Mutations in a nanobody designed against a class III-fold aminotransferase

The target is an aminotransferase class III-fold pyridoxal phosphate-dependent enzyme from a Gammaproteobacteria bacterium.

Target sequence, possibly a single domain: MFERTLEIEPIFQEKIHSLKGENQIIDIRNIGLMGAVHFGSNGKTATEMSSSVFKHCYENDVLVRFSGEFIVLSPALIVQEEEIDRIIETIREGIQANS

Starting nanobody, numbered sequentially rather than by an antibody scheme: EVQLQASGGGFVQPGGSLRLSCAASGALSDFGVRGWFRQAPGKEREFVSAIYWDIYPAHYYADSVKGRFTISRDNSKNTVYLQMNSLRAEDTATYYCAWGDLLSPGDDFDYWGQGTQVTVSS

Predicted complex (target, then binder):
Amino acid sequence: MFERTLEIEPIFQEKIHSLKGENQIIDIRNIGLMGAVHFGSNGKTATEMSSSVFKHCYENDVLVRFSGEFIVLSPALIVQEEEIDRIIETIREGIQANS
Amino acid sequence: EVQLQASGGGFVQPGGSLRLSCAASGALSDFGVRGWFRQAPGKEREFVSAIYWDIYPAHYYADSVKGRFTISRDNSKNTVYLQMNSLRAEDTATYYCAWGDLLSPGDDFDYWGQGTQVTVSS
Repeated sequence: MFERTLEIEPIFQEKIHSLKGENQIIDIRNIGLMGAVHFGSNGKTATEMSSSVFKHCYENDVLVRFSGEFIVLSPALIVQEEEIDRIIETIREGIQANS
Repeated sequence: EVQLQASGGGFVQPGGSLRLSCAASGALSDFGVRGWFRQAPGKEREFVSAIYWDIYPAHYYADSVKGRFTISRDNSKNTVYLQMNSLRAEDTATYYCAWGDLLSPGDDFDYWGQGTQVTVSS
């Protein structure tokens, strides 16, 4: 279990940072398997974007959190690469649907 | 400003136990990681254990301590603990507590407490 977490961290880092360039994103950060996508404002306020992306993820059975201008994600310790892909692509779709 | 206070180090015989504490004060976000690192004389600082705080809390351990050390938290005291059992001479080091805030600029661990010495000797 713990070895699996160490192996997956570089994969998680690569995949969350692949959101760079999507609408209203001004920063992306991760600490191990905990990640944050920081929105700025452009038409929608940052908070409107973060809450809209959260709603999109929820409607698609992807559990993330939002906190002000941020979407926060922390996959479970046993996460698979495919589950990370699903989370990230659902966030991307949510951003695009609310742009 | 975040401040970290590590305690609980000391002298112990091989096979013994110690419990380290890391109390935090200041404005901590709900999104971060608290960790333990150690540094023996002449060696690089190495990761020991960490605990994430989120919807799905996770605990991590270096291979060298798995099964012997347990990280835990007490939210009411804003404190993280490292229970160290079955201590060995190679566990002798200065143990550092650290905090990384996901929502603030910086590296993975931005805040470091003072070290507490753990010495395992017969």

All structures and changes in binding described here are computed predictions, unconfirmed by experiment.

1. The binder mutation V33S replaces a CDR1 valine that rests against target Ile31. The design ranks worse than the start, which remains the running best. No reliable pose is predicted for it, but a small polar serine is plausibly a poor partner for isoleucine.

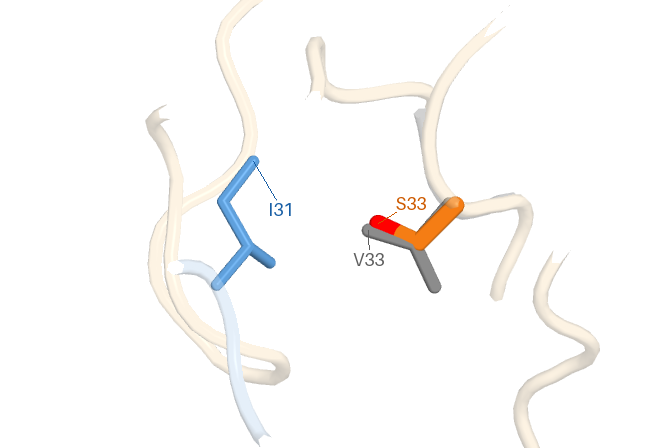
V33S beside target Ile31, overlaid on the earlier pose, with the old side chain gray, the new one orange and the target blue. Here and below, any dashes link polar atoms that lie close in one sampled model; some don't hold up in repeat predictions, and the text doesn't count them.

2. F31M and D54T alter CDR1 Phe31, which contacts target Arg65, Ser67 and Val72, and CDR2 Asp54, which contacts target Met34. The pair ranks worse and is dropped. The binder cannot be placed with confidence; losing the flat aromatic ring may matter, although the two effects cannot be separated.

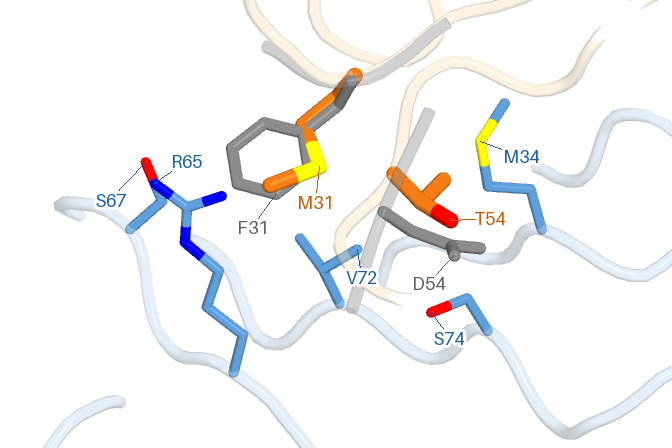
F31M and D54T with target Met34, Arg65, Ser67, Val72 and Ser74.

3. P57G removes a CDR2 proline that has no stable contact with the target. This design ranks better and becomes the running best. Gly57 makes no stable contact either, so the benefit is probably indirect: a freer backbone may let neighbouring loop residues settle against the target.

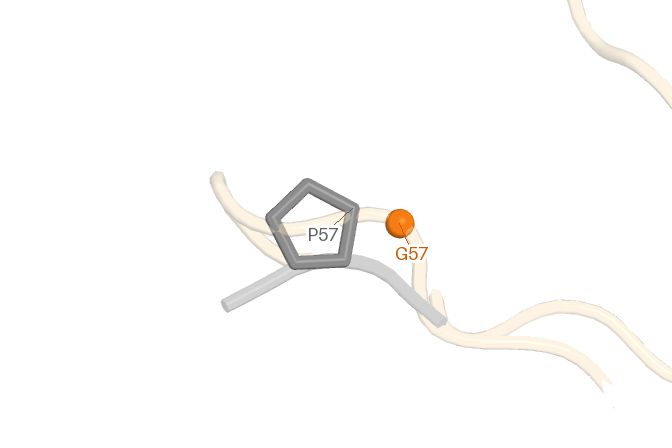
P57G, with no target residue near enough to draw.

4. Y52F is combined with L102N. In CDR2, Tyr52 hydrogen-bonds to the backbone of target Leu33 and touches Leu33, Met34 and Pro75. In CDR3, Leu102 bonds through its backbone to target Arg29 and lies against Arg29 to Ile31 and Met34 to Ala36. The design ranks far worse and has no dependable pose. Removing the bonding hydroxyl, making a well-packed leucine polar, or both could be responsible.

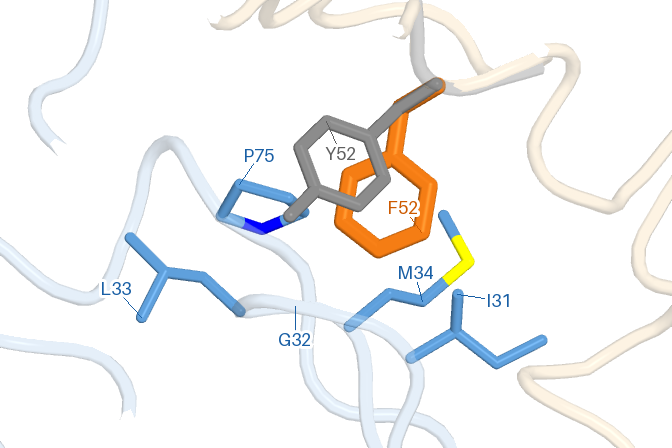
Y52F overlaid on the earlier pose, with target Ile31 to Met34 and Pro75.

5. A58I enlarges a CDR2 alanine that only grazes target Phe2 and Pro75. The ranking is essentially unchanged, and Ala58 stays. Ile58 reaches target Phe2, Arg4 and Ala76, but binder Phe47 loses target Leu6 and binder Phe109 loses target Ile31, which may cancel the gain.

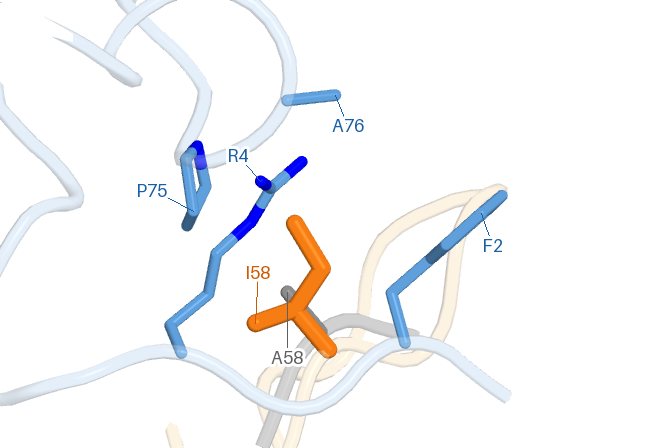
A58I with target Phe2, Arg4, Pro75 and Ala76.

6. R34M exchanges a CDR1 arginine without lasting target contacts for an uncharged methionine. The result ranks better and is carried forward. Met34 also stays out of the interface, yet binder Asp30 gains a salt bridge to target Arg65 and binder Tyr56 meets target Phe2. Binder Tyr52 adds a hydrogen bond to the backbone of target Ile31 while giving up its packing against Leu33. The mutation may act by adjusting how the loops sit.

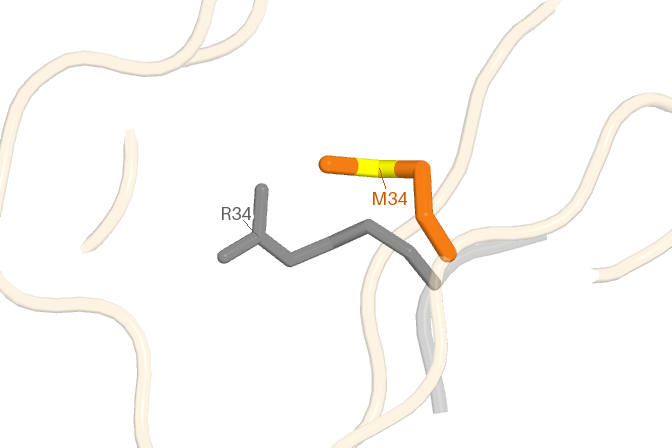
R34M, with no target residue within drawing distance.

7. A58I is now made in the Met34 background, where binder Ala58 touches target Pro75. It ranks about level with the running best and is not kept. Ile58 adds target Phe2, Arg4 and Ala76, while binder Asp54 loses its hydrogen bond to target Ser74 and binder His59 leaves target Met1. The extra bulk again seems to trade one set of contacts for another.

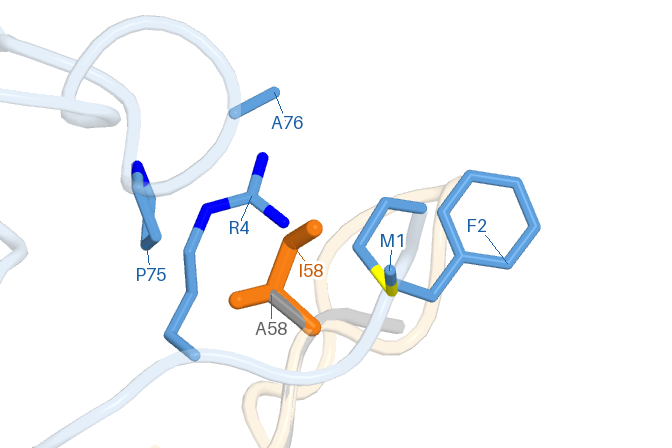
A58I with target Met1, Phe2, Arg4, Pro75 and Ala76.

8. D54R reverses the charge of binder Asp54, which touches target Met34 and hydrogen-bonds to Ser74, while G100Y enlarges a CDR3 glycine that brushes target Ile31. Together they rank far worse. No trustworthy pose emerges. Either large side chain could crowd the interface, and the arginine might be repelled by nearby target Arg65.

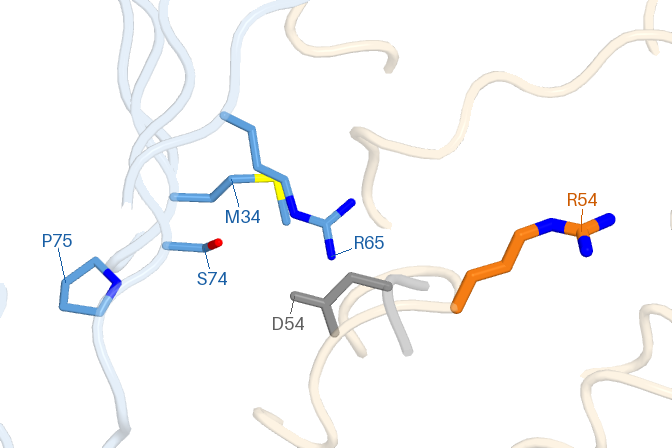
D54R with target Met34, Arg65, Ser74 and Pro75.

9. H59S is paired with D101I. Binder His59 lies along target Met1 to Glu3 and forms backbone-to-backbone hydrogen bonds with Phe2 and Arg4, whereas binder Asp101 scarcely reaches target Ile31. The design ranks far worse, and its placement is uncertain. Serine can still make backbone bonds but may lack the packing that supports them; replacing the aspartate could also disturb CDR3.

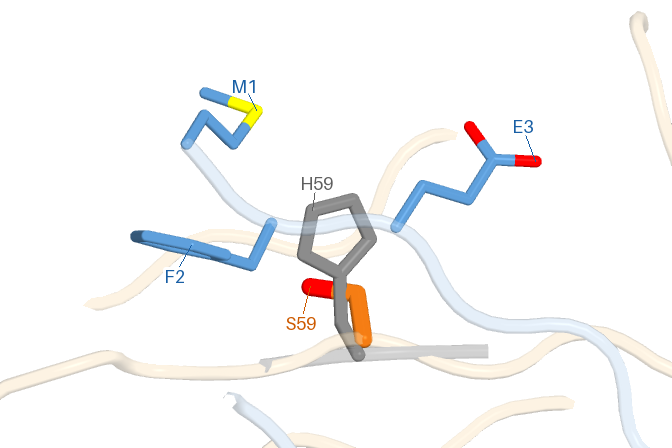
H59S overlaid on the earlier pose, with target Met1, Phe2 and Glu3.

10. V33S and L103F change binder Val33, which contacts target Ile31, and binder Leu103, which contacts target Phe70 and bonds through its backbone to Arg29. This combination ranks far worse, with no reliable pose. V33S was already unfavorable alone, and a bulkier ring at position 103 may add to the cost.

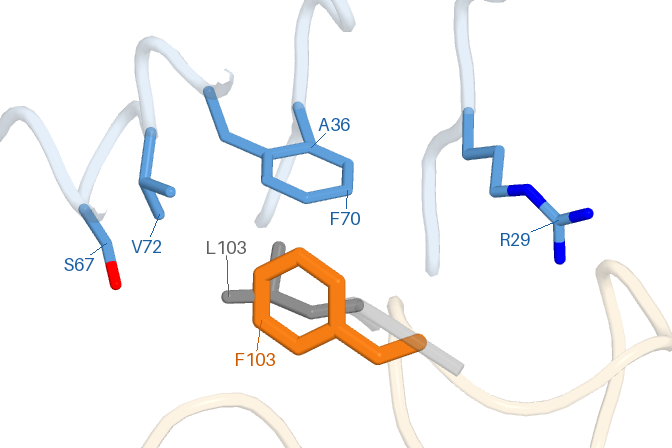
L103F with target Arg29, Ala36, Ser67, Phe70 and Val72.

11. D107G and F109Y both lie in CDR3, where Asp107 has no persistent target contact and Phe109 leans on target Ile31. The design ranks better, and both mutations enter the running best. Tyr109 keeps that contact, and Gly107 lightly meets target Arg29 to Ile31. Binder Leu103 loses its bond to target Arg29, and binder Asp108 its packing against target Ile31. The contacts do not explain the gain, which might reflect a more relaxed loop.

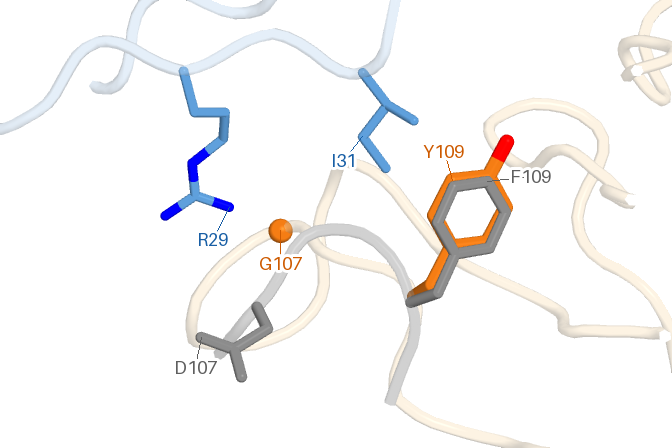
D107G and F109Y with target Arg29 and Ile31.

12. Y56I and L103I put isoleucine in place of binder Tyr56, which touches target Phe2 and Ala76, and binder Leu103, which touches target Phe70 and Val72. The outcome is a far worse ranking and an unresolved pose. Isoleucine is hydrophobic but branches close to the backbone, a shape that one or both sites may not accommodate.

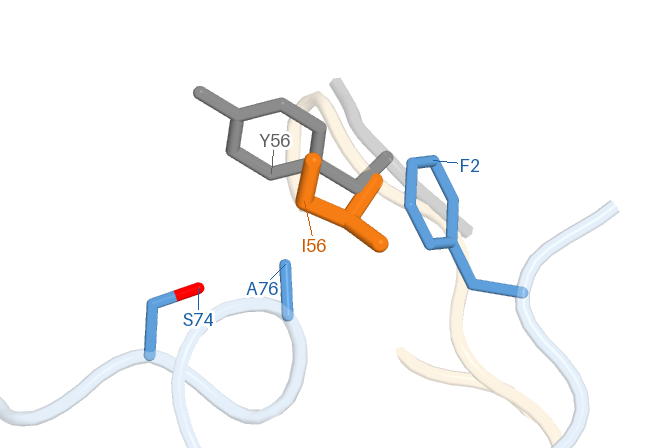
Y56I overlaid on the earlier pose, with target Phe2, Ser74 and Ala76.

13. Y56A removes the same binder ring from beside target Phe2 and Ala76. The design ranks about the same, so Tyr56 is retained. Ala56 still touches target Phe2, and binder Asp54 gains contact with target Met34. The ring appears dispensable, suggesting that design 12 suffers from L103I or from branching at position 56.

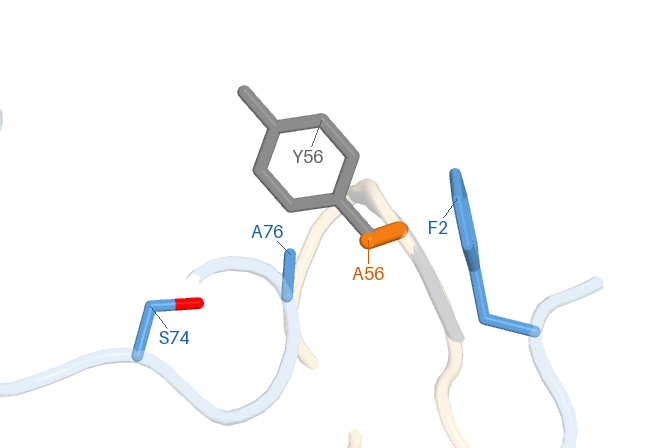
Y56A with target Phe2, Ser74 and Ala76.

14. A58I is combined with G106N; binder Ala58 contacts target Pro75, and binder Gly106 just reaches target Arg29. The pair ranks better and becomes the running best. Ile58 spans target Phe2, Arg4, Pro75 and Ala76, while Asn106 has no stable contact. Binder Pro105 gains a backbone hydrogen bond to target Arg29, and binder Tyr52 again packs against target Leu33. Binder Asp30 loses a backbone bond to target Arg65, binder Asp54 its bond to target Ser74, and binder His59 its contact with target Met1. Since A58I alone was neutral earlier, the gain may depend on the altered CDR3.

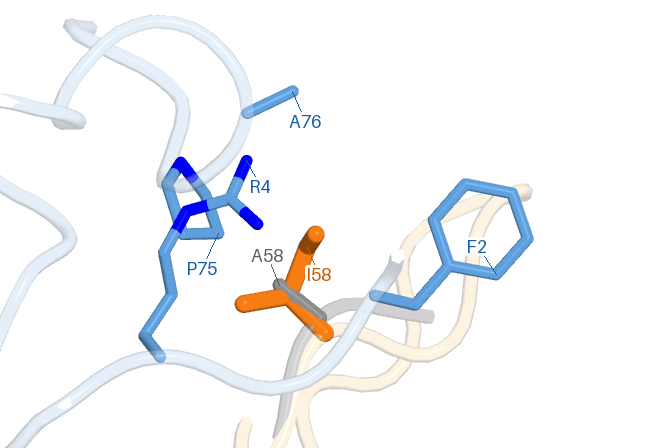
A58I with target Phe2, Arg4, Pro75 and Ala76.

15. F31L replaces the binder ring that covers target Arg65, Ser67 and Val72. It ranks worse and is set aside. Leu31 holds only target Arg65, and binder Leu102 exchanges target Asn30 for Val72. A broad aromatic face probably spans this strand surface better than an aliphatic chain, consistent with the methionine in design 2.

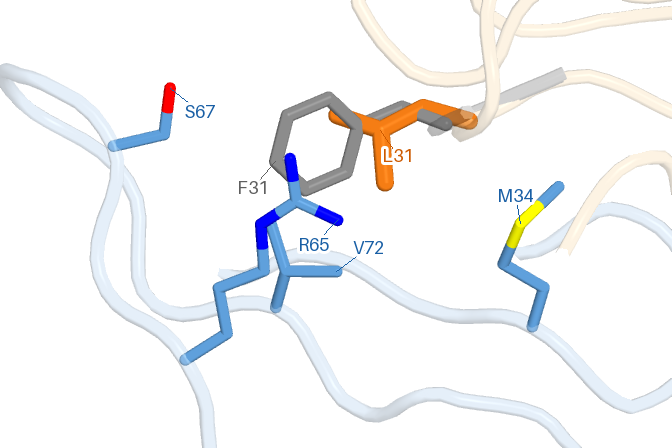
F31L with target Met34, Arg65, Ser67 and Val72.

16. D108V and Y109S alter two binder residues beside target Ile31, which Asp108 skims and Tyr109 packs against. The design ranks far worse. Val108 contacts target Arg29 and Ile31, but Ser109 disengages and the pose shifts. Target Phe2 passes from binder Tyr56 and Ile58 to binder Val33 and Phe37, Ile58 loses target Arg4, and binder Phe47 gains target Thr5. The original pair may help hold the binder's orientation.

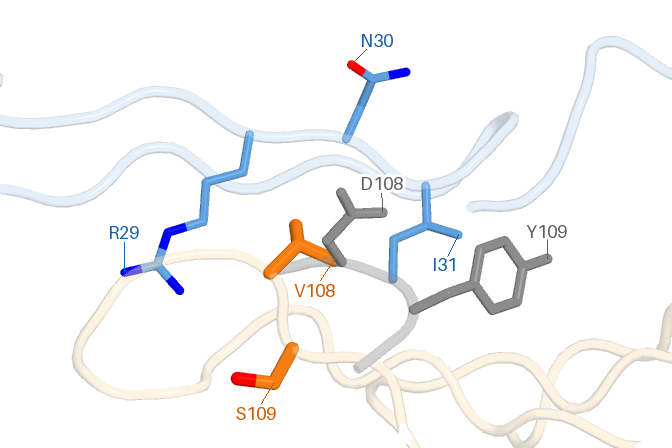
D108V and Y109S with target Arg29, Asn30 and Ile31.

17. F31L is made together with D108S. Binder Phe31 lies on target Arg65, Ser67 and Val72, and binder Asp108 has marginal contact with target Ile31. This design ranks far worse. Both new side chains only skim the target, although binder Tyr60 gains packing and a hydrogen bond with target Glu9. The drop exceeds that of F31L alone, suggesting a role for Asp108, perhaps in shaping CDR3.

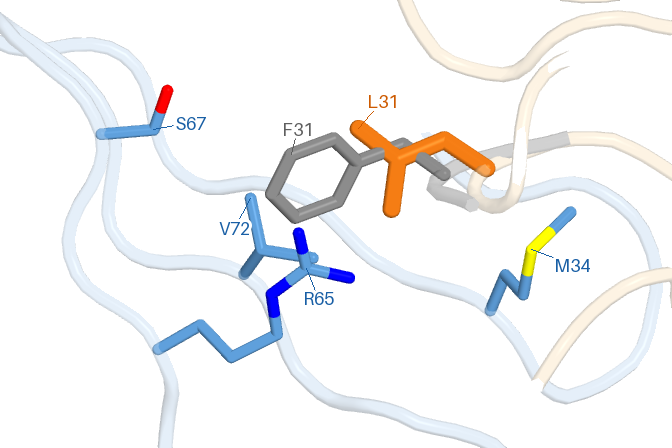
F31L beside target Met34, Arg65, Ser67 and Val72.

18. Y52W accompanies N106D. Binder Tyr52 hydrogen-bonds to the backbone of target Ile31 and Leu33 and sits against Leu33, Met34 and Pro75; binder Asn106 has no regular partner on the target. The pair ranks far worse. Trp52 keeps target Met34 and Pro75 but neither hydrogen bond, and Asp106 faintly contacts target Arg29. Loss of the hydroxyl is a likely cause, as in design 4, although neither design isolates it.

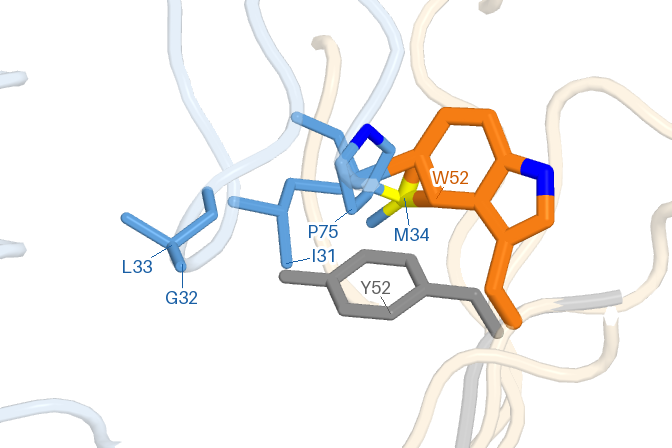
Y52W with target Ile31 to Met34 and Pro75.

19. G32D and D54S change binder Gly32 and Asp54, which lightly touch target Met34 and Pro75, respectively. The design ranks far worse, leaving the running best unchanged. Asp32 only grazes target Met34, and Ser54 has no stable contact. Binder Tyr52 loses its packing against target Leu33, and binder Pro105 its bond to target Arg29. A charge beside the nonpolar methionine, or altered loop geometry, may be responsible.

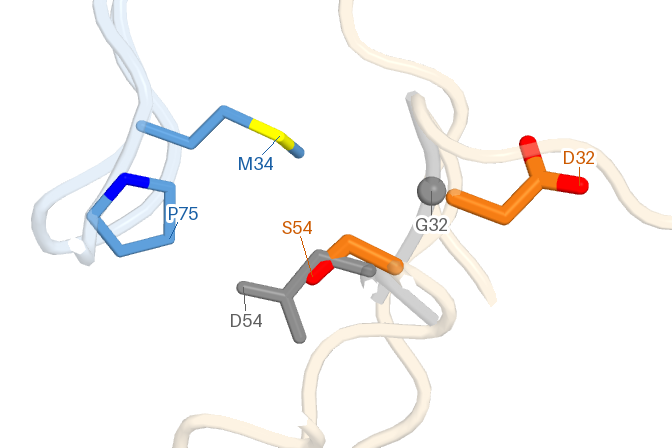
G32D and D54S with target Met34 and Pro75.

The best overall is design 14, which carries R34M, P57G, A58I, G106N, D107G and F109Y. It ranks far better than the start, and its interface is predicted with confidence.

Final sequence: EVQLQASGGGFVQPGGSLRLSCAASGALSDFGVMGWFRQAPGKEREFVSAIYWDIYGIHYYADSVKGRFTISRDNSKNTVYLQMNSLRAEDTATYYCAWGDLLSPNGDYDYWGQGTQVTVSS

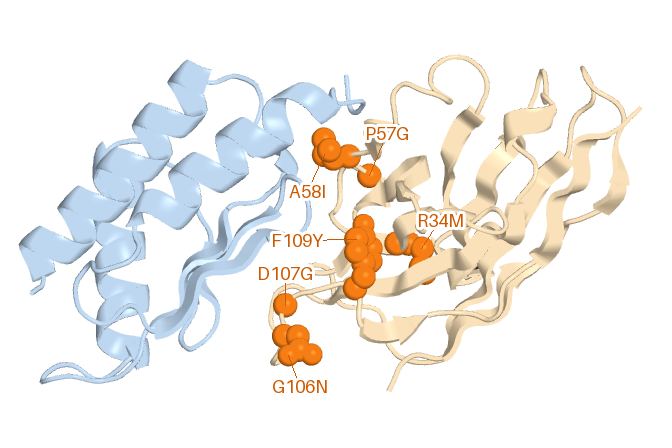
The final complex, with the target pale blue, the binder pale orange and side chains that differ from the start as orange spheres.

The predictions favor a binder that covers target Arg29 to Ala36 with nonpolar side chains and hydrogen bonds involving backbone atoms. Binder Leu102 lies along this stretch, Val33 and an aromatic residue at 109 meet target Ile31, and binder Tyr52 supplies both a ring and a bonding hydroxyl. The backbones of binder Leu102, Ser104 and Pro105 hold target Arg29. On the neighbouring strands, the favored design places an aromatic Phe31 over target Arg65, Ser67 and Val72, an acidic Asp30 opposite target Arg65, and Leu103 against target Phe70. Near the start of the target chain, binder His59 pairs with the backbone, supported by binder Ile58 and framework Phe47, Tyr60 and Tyr61, while position 56 tolerates alanine.

The predicted gains leave this core intact and mostly involve positions with little direct contact, most clearly binder Gly57 and Met34; added contacts alone do not ensure a better ranking. The predictions disfavor serine at binder position 33 and leucine at 31. With less certainty, because the mutations come in pairs, they also disfavor replacing binder Tyr52, Asp54, His59, Leu102, Leu103 or Asp108, removing the ring at 109, and enlarging Gly32 or Gly100.